Mutational analysis of an antibody Fv against a Bifidobacterium IrrE N-terminal-like domain protein

The target is an IrrE N-terminal-like domain-containing protein from Bifidobacterium, and the sequence used may represent a single domain of it. The site comprises the N-terminal helix, the residues flanking it, and a largely basic patch near the end of a later helix.

Target sequence: MIDIESLAWTWARVVTLPMEVGIQGAFDRDTSTIFLADDLSDVQRSCVLAHEISHAKHRDHGCYGHGSPMERRADMDAARLLINPFEYAAAEVVCDNAIWLARELNVMPYIVHAYREWLYEHPEKANNLCRFDYF

Starting Fv: VH: EVQLVQSGAEVKKPGESLKISCKGSGYSFTNYLIGWVRQMPGKGLEWMGIIDIDDSFTRYSPSFQGQVTISADKSITTAYLQWSSLKASDTAMYYCARLESTTNPNKYDLWGQGTLVTVSS VL: DIVMTQTPLSSPVTLGQPASISCRSSQSLVAPTKGNLLSWLQQRPGQPPRLLIYEASNRFSGVPDRFSGSGAGTDFTLKISRVEAEDVGVYYCMQLYDPTRTFGGGTKVEIK

The two are predicted to dock like this:
């Protein structure tokens, strides 16, 4: 199991504090600091941390628009950190509903959507998972 | 056996380029990070930077940013430290170290034997 | 950058007697969910560093139980309960709290 907290400290400092309503996390390049809201569930915290690690590694700065390429990349990077591909493949055989998968894999639904987007863009990785299914 | 093996000692002149290597074996090279540490003669340890082997992203100490290049070739399980133009002040021992995986806290659990670089005019 | 200050610079010790090494950081190394991000390294003469203690007090695999780490926040101590000949070398503390890692200046342990 990934220790997302330890990985985050490689790339940034992590500070938990009250944040503006609707803001779960942010990355500040000038101080190399990830800020996390103090009211996140364990699952939310892991997903936000994984997302902010992508910003920290890329040294992103500036305004982040919903759906921007930088935000989409951060979500896909988070999904790759948090989702084990063999667990995903096994769970998807049982049920392919994204909300069900999110609960089964212990991630937020938007992480499942981001993982699917990454698989779509990397068909060689999707083919490897399908190979497992045929046996 | 799990080990990091570094390239041999180098004797260079100021202005020359150099690329030294750190080869990992006996473990999954792409599941770890490699850090580089300098030790000047008779001095302590200085952290230079780190590379994520999986995606080649780096972080440098401010003192070394722009002074060296850290890179890796995961196909041959090797990380590199590189200078485009050596200075006499680059004379030092250089160590690579592995940062333990995400199942254990951040710790440098495996160290290479060191590469002595001597730069003299 | 976080400044790490080690004392003493040199610790000559009679064989079999204890040694105590201090490390002080310029700011707290406590990560709220991870504890104290402080490691202790040993460098024997002519050898690379090796890990002794991580997260301030956890002994790394294969490290003898005569080595122990303690402390929190900004003040940390490495103790060797009974110094052996093989313990000669330089000991460094290292903080992993800031992404720019820094080391203490080192403490030389030698047999007198």
């Amino acid at each position: 199991m990934i220790d997302i907290e330890s990985l985050a400290w490689t790339w940034a400092r992590v500070v938990t504090l009250p944040m503006e309503v609707g803001i779960q996390g942010a990355f500040d390049r000038d101080t190399s600091t990830i800020f996390l809201a103090d009211d996140l569930s364990d699952v939310q915290r892991s997903c936000v941390l994984a997302h902010e690690i992508s910003h920290a590694k890329h040294r992103d700065h500036g305004c982040y628009g919903h759906g921007s390429p930088m935000e989409r990349r951060a979500d896909m990077d988070a999904a790759r950190l948090l989702i084990n591909p063999f667990e995903y493949a096994a769970a998807e055989v049982v049920c392919d509903n994204a909300i069900w998968l999110a609960r089964e894999l212990n991630v937020m639904p938007y992480i499942v959507h981001a993982y699917r987007e990454w698989l779509y863009e990397h068909p060689e990785k999707a083919n490897n998972l399908c190979r497992f299914d045929y046996f | 056996e799990v080990q990091l093996v570094q390239s041999g000692a180098e004797v260079k002149k100021p202005g020359e380029s150099l690329k030294i290597s750190c080869k990992g074996s006996g473990y999954s090279f792409t599941n770890y990070l490699i850090g580089w540490v300098r030790q000047m003669p008779g001095k302590g340890l200085e952290w230079m930077g780190i590379i994520d082997i999986d995606d080649s992203f780096t972080r440098y100490s401010p003192s070394f940013q722009g002074q060296v290049t850290i890179s890796a070739d995961k196909s041959i399980t090797t990380a590199y430290l590189q200078w485009s133009s050596l200075k006499a002040s680059d004379t030092a021992m250089y160590y690579c170290a592995r940062l333990e995986s995400t199942t254990n806290p951040n710790k440098y659990d495996l160290w290479g034997q060191g590469t002595l670089v001597t730069v003299s005019s | 950058d976080i400044v790490m200050t080690q004392t003493p610079l040199s610790s000559p010790v009679t064989l079999g007697q204890p040694a105590s090494i201090s490390c002080r950081s310029s700011q707290s190394l406590v990560a709220p969910t991870k504890g104290n991000l402080l490691s202790w390294l040993q460098q024997r003469p002519g050898q690379p560093p090796r890990l002794l203690i991580y997260e301030a007090s956890n002994r790394f695999s294969g490290v003898p139980d005569r080595f122990s780490g303690s402390g929190a926040g900004t003040d940390f101590t490495l103790k060797i309960s009974r110094v052996e000949a093989e313990d000669v070398g330089v000991y460094y503390c290292m903080q992993l709290y800031d992404p720019t890692r820094t080391f203490g200046g080192g403490t030389k342990v030698e047999i007198k």

All structures and effects on binding described here are inferred by computation, not measured. Residues are numbered sequentially along each chain, without an antibody numbering scheme, and binder residues are labelled VH or VL.

In the starting model, target Trp9 lies against VL Ala31, Leu37 and Tyr97, and its backbone is hydrogen-bonded to VL Arg101. Target Trp11 is contacted by VH Leu33, Asp52 and Arg59 and by VL Pro99. Target Lys57 forms salt bridges with VH Asp52 and Asp55. Each design is made from, and compared with, the best sequence so far, called the working design, which is initially the starting Fv.

The first design introduces VH L33F in CDR-H1 and is predicted to be neutral. Leucine touches target Trp11, while the larger phenylalanine also reaches Leu7 and Thr10 on the same helix. There appears to be room for an aromatic ring, but the wider contact brings no evident advantage, and leucine is retained.

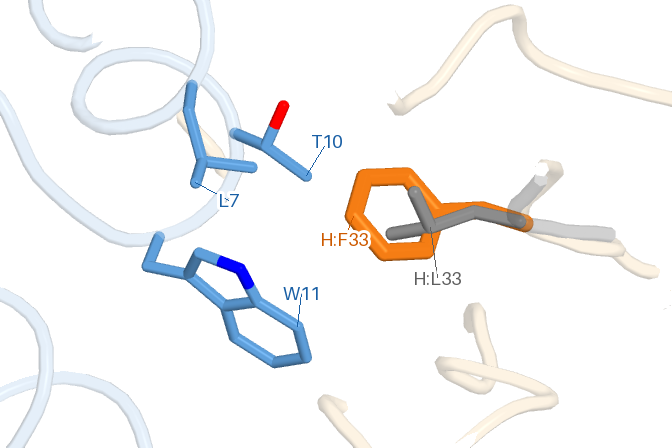
VH L33F with target Leu7, Thr10 and Trp11, showing the old side chain in gray, the new one in orange and target residues in blue. Each close-up shows one of several predicted models, with close polar atoms joined by dashes; the text follows the consensus of the predictions, so the two can differ.

VH D52P, in CDR-H2, is strongly disfavored by the calculation. Aspartate rests against target Trp11 and Lys57 and pairs with the lysine's positive charge. With proline, no reliable bound arrangement is obtained, so new contacts cannot be assigned. Loss of the salt bridge is a plausible cause, and proline may also distort the loop backbone. The mutation is discarded.

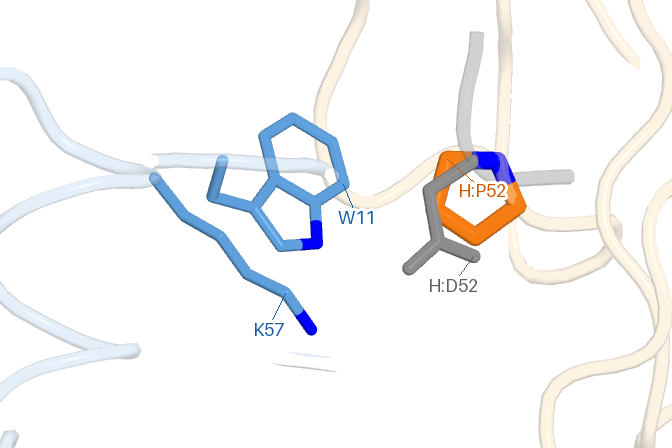
VH D52P, shown with target Trp11 and Lys57.

For VL Y97F in CDR-L3, the predicted effect is negligible. Tyrosine lies against target Trp9 and Arg13, whereas phenylalanine, lacking the hydroxyl, keeps only the Trp9 contact. This suggests that neither the hydroxyl nor the contact with Arg13 contributes much here. The working design keeps tyrosine.

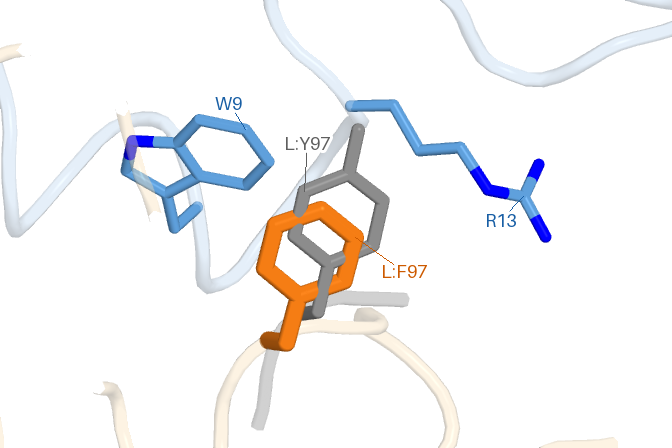
VL Y97F, shown with target Trp9 and Arg13.

VH S101V, in CDR-H3, is predicted to be strongly beneficial. Serine has no persistent contact with the target, but valine rests on target Leu7 and forms a main-chain hydrogen bond with the backbone of target Asp3. Its nonpolar side chain suits a leucine neighbor, and its β-branching may hold the loop in a shape that permits the hydrogen bond. Elsewhere, VL Gln27 gains a hydrogen bond to target Arg13, and VH Asp52 loses its close packing with target Lys57 while keeping the salt bridge. This variant becomes the working design.

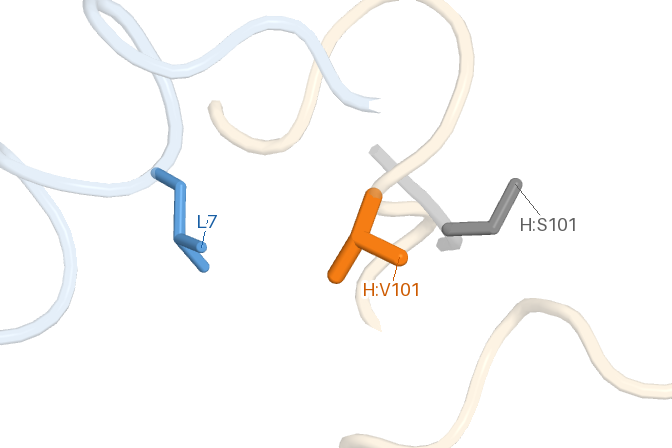
VH S101V, shown with target Leu7.

The next design, VL P99L in CDR-L3, is expected to hurt binding substantially. Leucine contacts target Trp11 and Ala12 just as proline does, but the hydrogen bonds from VL Arg101 to the target Trp9 backbone and from VL Gln27 to target Arg13 disappear. The compact, rigid proline may therefore help to position the surrounding residues, a role that hydrophobic bulk does not replace. Proline stays.

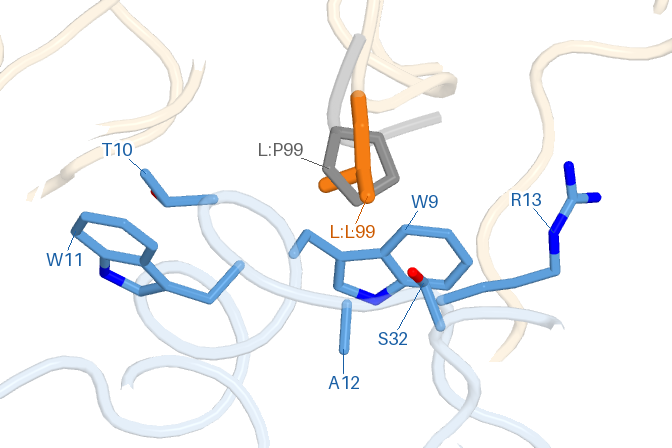
VL P99L, shown with target Trp9, Thr10, Trp11, Ala12, Arg13 and Ser32.

VH D52Y is predicted to be strongly deleterious. In the working design the aspartate forms a salt bridge with target Lys57, and with tyrosine the Fv cannot be placed on the target with confidence. Tyrosine and proline are very different, yet both remove the carboxylate, which points to the charge pair as important. Poor steric fit of either replacement remains an alternative explanation. Aspartate is kept.

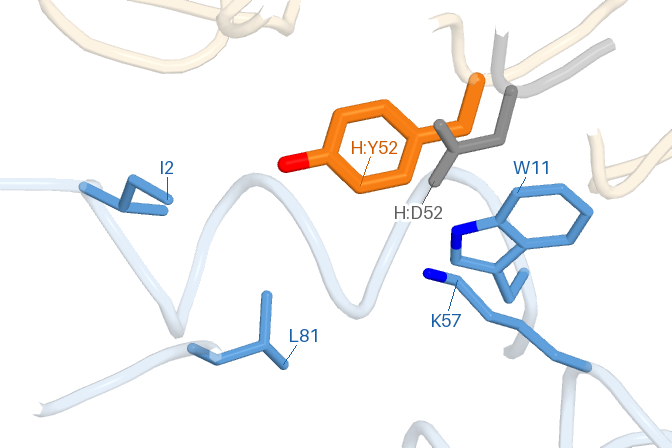
VH D52Y, shown with target Ile2, Trp11, Lys57 and Leu81.

The calculation neither favors nor disfavors VL K34R in CDR-L1. Lysine forms a salt bridge with target Asp3, lies along Glu5 and Ser6, and hydrogen-bonds to Ser6. Arginine preserves the Glu5 and Ser6 interactions but trades the salt bridge for contact with target Trp9. Meanwhile, the VH Thr103 backbone gains a hydrogen bond to target Ser6, and VL Thr33 loses its bond to target Glu5. These changes may offset each other, and the mutation is not adopted.

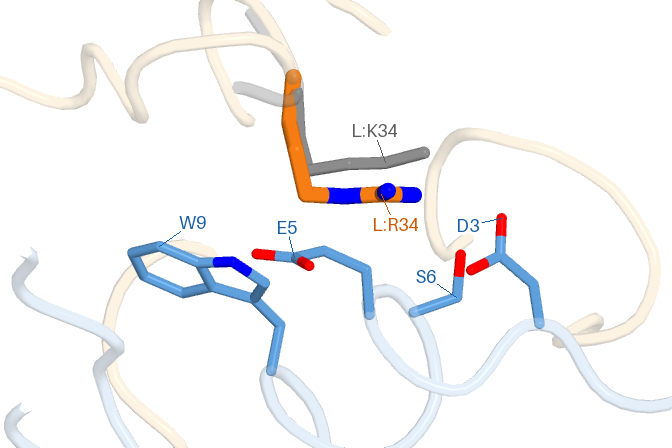
VL K34R, shown with target Asp3, Glu5, Ser6 and Trp9.

With VL L37W, also in CDR-L1, the predicted effect is large and negative. Tryptophan keeps leucine's contact with target Trp9 and extends to Ser6, and VL Pro99 newly touches target Thr10. However, the backbone hydrogen bond between VH Val101 and target Asp3 is lost, as are the bond from VL Gln27 to target Arg13 and the contact of VL Lys34 with target Glu5. The bulky indole probably shifts the helix relative to both chains. Leucine is retained.

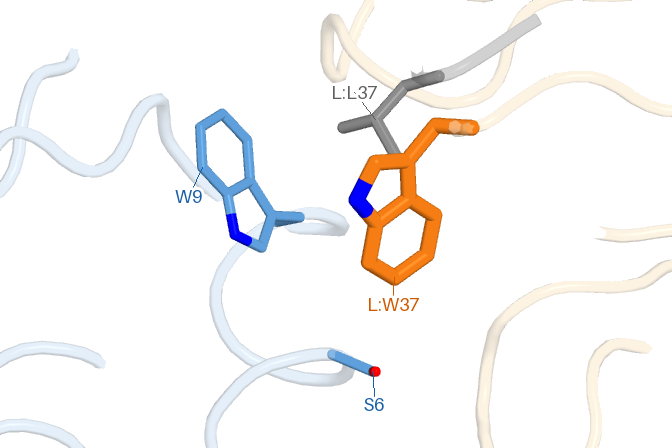
VL L37W, shown with target Ser6 and Trp9.

VL Q27D, in CDR-L1, is expected to make little difference. The glutamine's hydrogen bond to target Arg13 becomes a salt bridge, and VL Asp98 comes into contact with the same arginine. A charge pair need not outperform a neutral hydrogen bond, since charged groups cost more to remove from water, and that may apply here. The working design is unchanged.

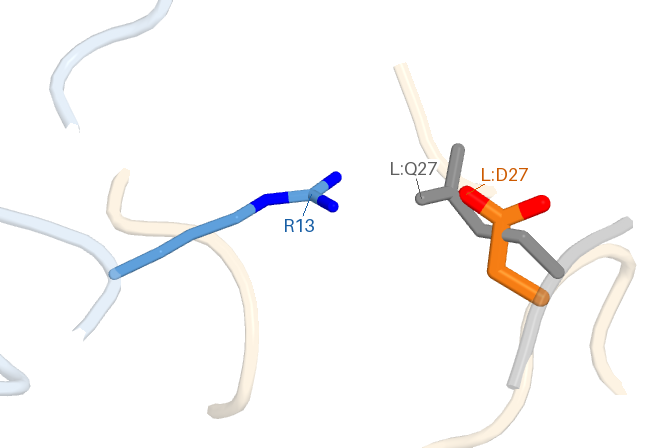
VL Q27D, shown with target Arg13.

VL A31M, in the same loop, is disfavored by the calculation. Alanine touches only target Trp9, whereas methionine spreads across Glu5, Ser6 and Trp9. Target Thr10 gains contact with VL Pro99 but loses it with VH Leu99, and the hydrogen bonds from VH Val101 to target Asp3 and from VL Gln27 to target Arg13 are broken. The resemblance to VL L37W suggests that extra bulk beside target Trp9 unseats the helix. Alanine stays.

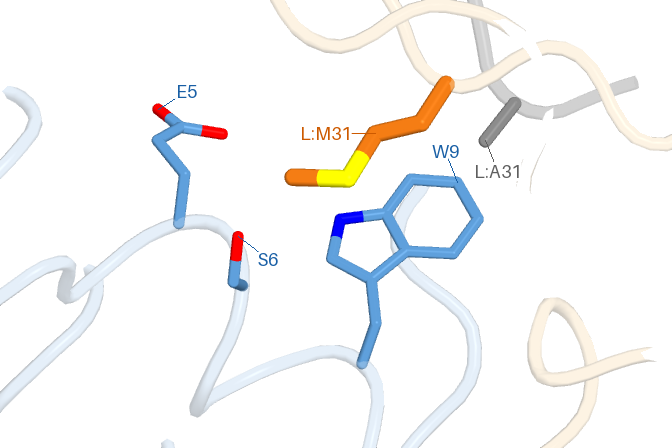
VL A31M, shown with target Glu5, Ser6 and Trp9.

The design carrying VL L37M is predicted to be neutral. Methionine meets target Trp9 as leucine does, and being flexible and similar in size, it presumably fits where tryptophan does not. VH Val101 gains contact with target Ile2, VL Lys34 with target Trp9, and the VH Thr103 backbone hydrogen-bonds to target Ser6. These additions yield no clear advantage, and the mutation is not carried forward.

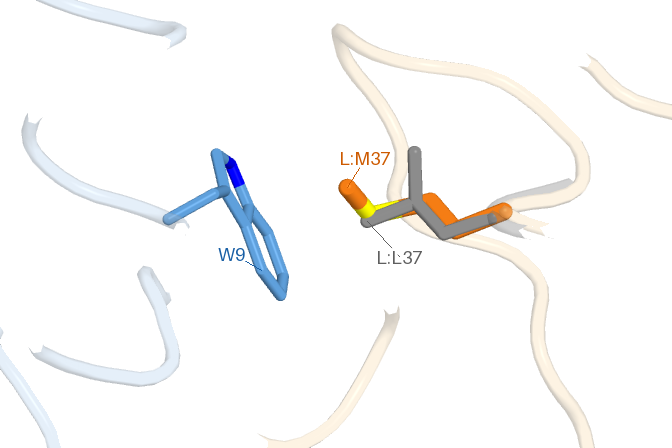
VL L37M, shown with target Trp9.

VL T33Y, in CDR-L1, is expected neither to help nor to hurt. Threonine hydrogen-bonds to target Glu5, while tyrosine instead lies against Glu5 and reaches target Arg45. VL Asp98 also gains contact with target Arg13. Exchanging a polar bond for broader surface contact appears to be an even trade, and threonine is kept.

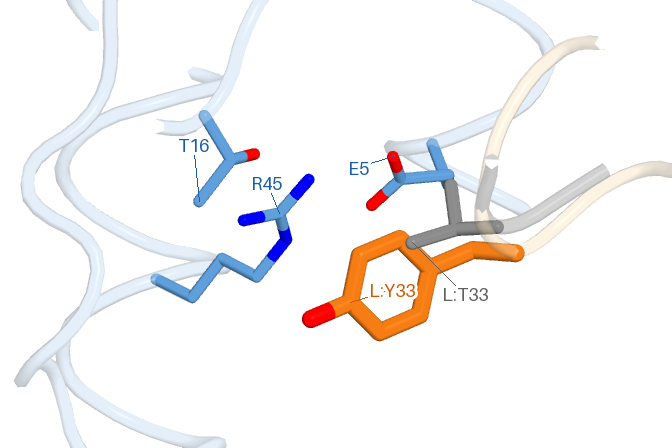
VL T33Y, shown with target Glu5, Thr16 and Arg45.

For VH P105K in CDR-H3, the predicted effect is positive. Proline rests on target Ser6 and lysine only grazes it, so the new side chain's own contacts do not explain the result. Nearby, VH Val101 now touches target Ser6 and the VH Thr103 backbone hydrogen-bonds to it. VH Asp52 regains its packing with target Lys57, while VL Lys34 loses its salt bridge with target Asp3. Removing proline may let the loop settle against the helix, although the VH Thr103 bond also occurs in neutral designs and is unlikely to suffice alone. The working design now carries VH S101V/P105K.

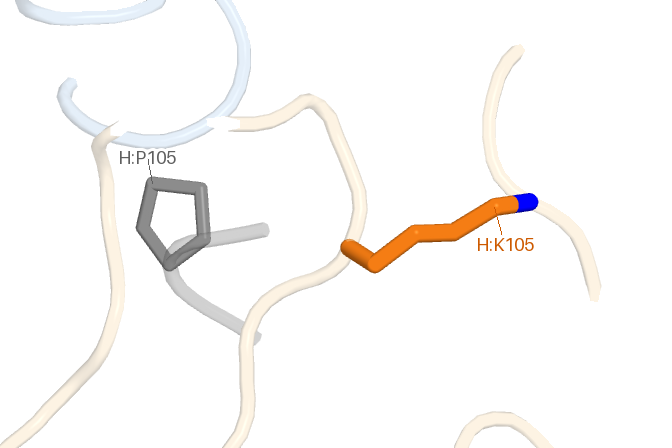
VH P105K, with the previous binder superposed on the new pose and no target residue near enough to be drawn.

On this background, VL L37M is again predicted to be neutral. Both side chains contact target Trp9, and no other interactions change. The position thus appears to accept either medium-sized nonpolar residue, and leucine remains in place.

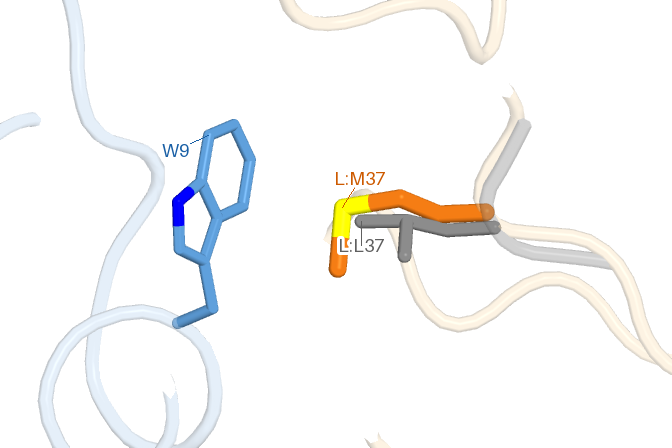
VL L37M in the VH S101V/P105K background, shown with target Trp9.

VH N106T, in CDR-H3, has no appreciable predicted effect. Asparagine lies against target Ser6 and hydrogen-bonds to both its backbone and its side chain, whereas threonine makes only marginal contact. The contacts do not explain why this loss is tolerated, and they show that a well-connected residue in a model can be replaceable. Asparagine is retained.

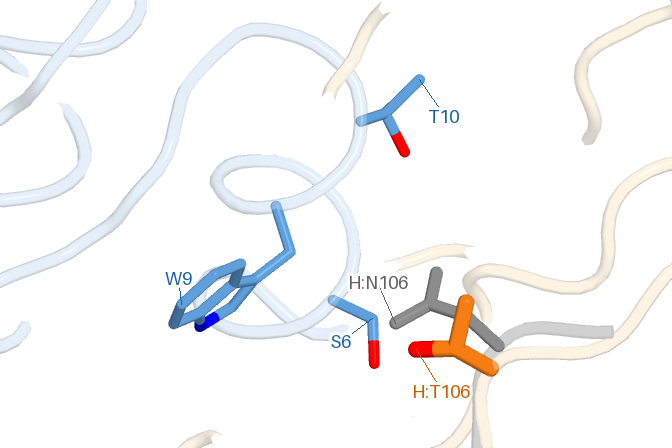
VH N106T, shown with target Ser6, Trp9 and Thr10.

VH N104Q, in the same loop, is predicted to be deleterious. Asparagine only brushes target Asp3 and Ser6. The longer glutamine presses against Asp3 and hydrogen-bonds to Ser6 through its backbone, and VH Val101 gains contact with target Ile2. No lost contact accounts for the outcome, although strain or the cost of burying polar groups might. The mutation is discarded.

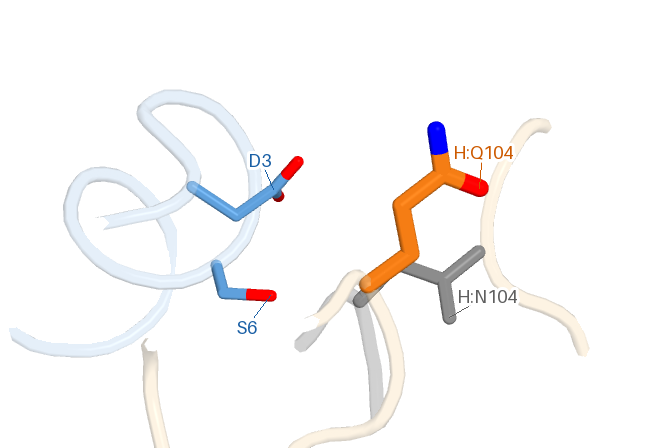
VH N104Q, shown with target Asp3 and Ser6.

The best design overall is VH S101V/P105K with an unchanged VL. The calculation strongly favors it over the starting Fv, and its interface is predicted with confidence.

Final Fv: VH: EVQLVQSGAEVKKPGESLKISCKGSGYSFTNYLIGWVRQMPGKGLEWMGIIDIDDSFTRYSPSFQGQVTISADKSITTAYLQWSSLKASDTAMYYCARLEVTTNKNKYDLWGQGTLVTVSS VL: DIVMTQTPLSSPVTLGQPASISCRSSQSLVAPTKGNLLSWLQQRPGQPPRLLIYEASNRFSGVPDRFSGSGAGTDFTLKISRVEAEDVGVYYCMQLYDPTRTFGGGTKVEIK

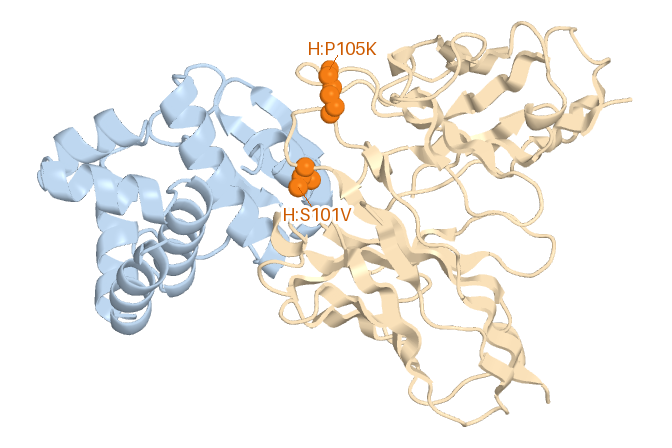
The whole final complex, with the target in pale blue, the binder in pale orange and the side chains introduced by VH S101V/P105K as orange spheres.

Taken together, the predictions favor a binder that lays CDR-H3 along target Asp3 and Ser6 with backbone hydrogen bonds. Valine at VH 101 gives the largest predicted gain, and lysine is preferred to proline at VH 105, possibly through loop conformation. Target Lys57 is best met by a short acidic side chain at VH 52, accompanied by VH Asp55 and Phe57, which are untested. Around target Trp9 and Trp11, the predictions favor a close, largely nonpolar fit: a small residue at VL 31, leucine or methionine at VL 37, tyrosine or phenylalanine at VL 97, proline at VL 99, and leucine or phenylalanine at VH 33. VL Arg101 and VH Arg59, also untested, hydrogen-bond to the backbones of these tryptophans.

VL 27, 33 and 34 and VH 106 tolerate the replacements tried without predicted benefit. The predictions argue against replacing VH Asp52 or VL Pro99, enlarging VL Ala31, placing tryptophan at VL 37 and lengthening VH Asn104. They favor preserving the hydrogen bonds at both ends of the target's N-terminal helix over adding side-chain bulk to touch more of its surface.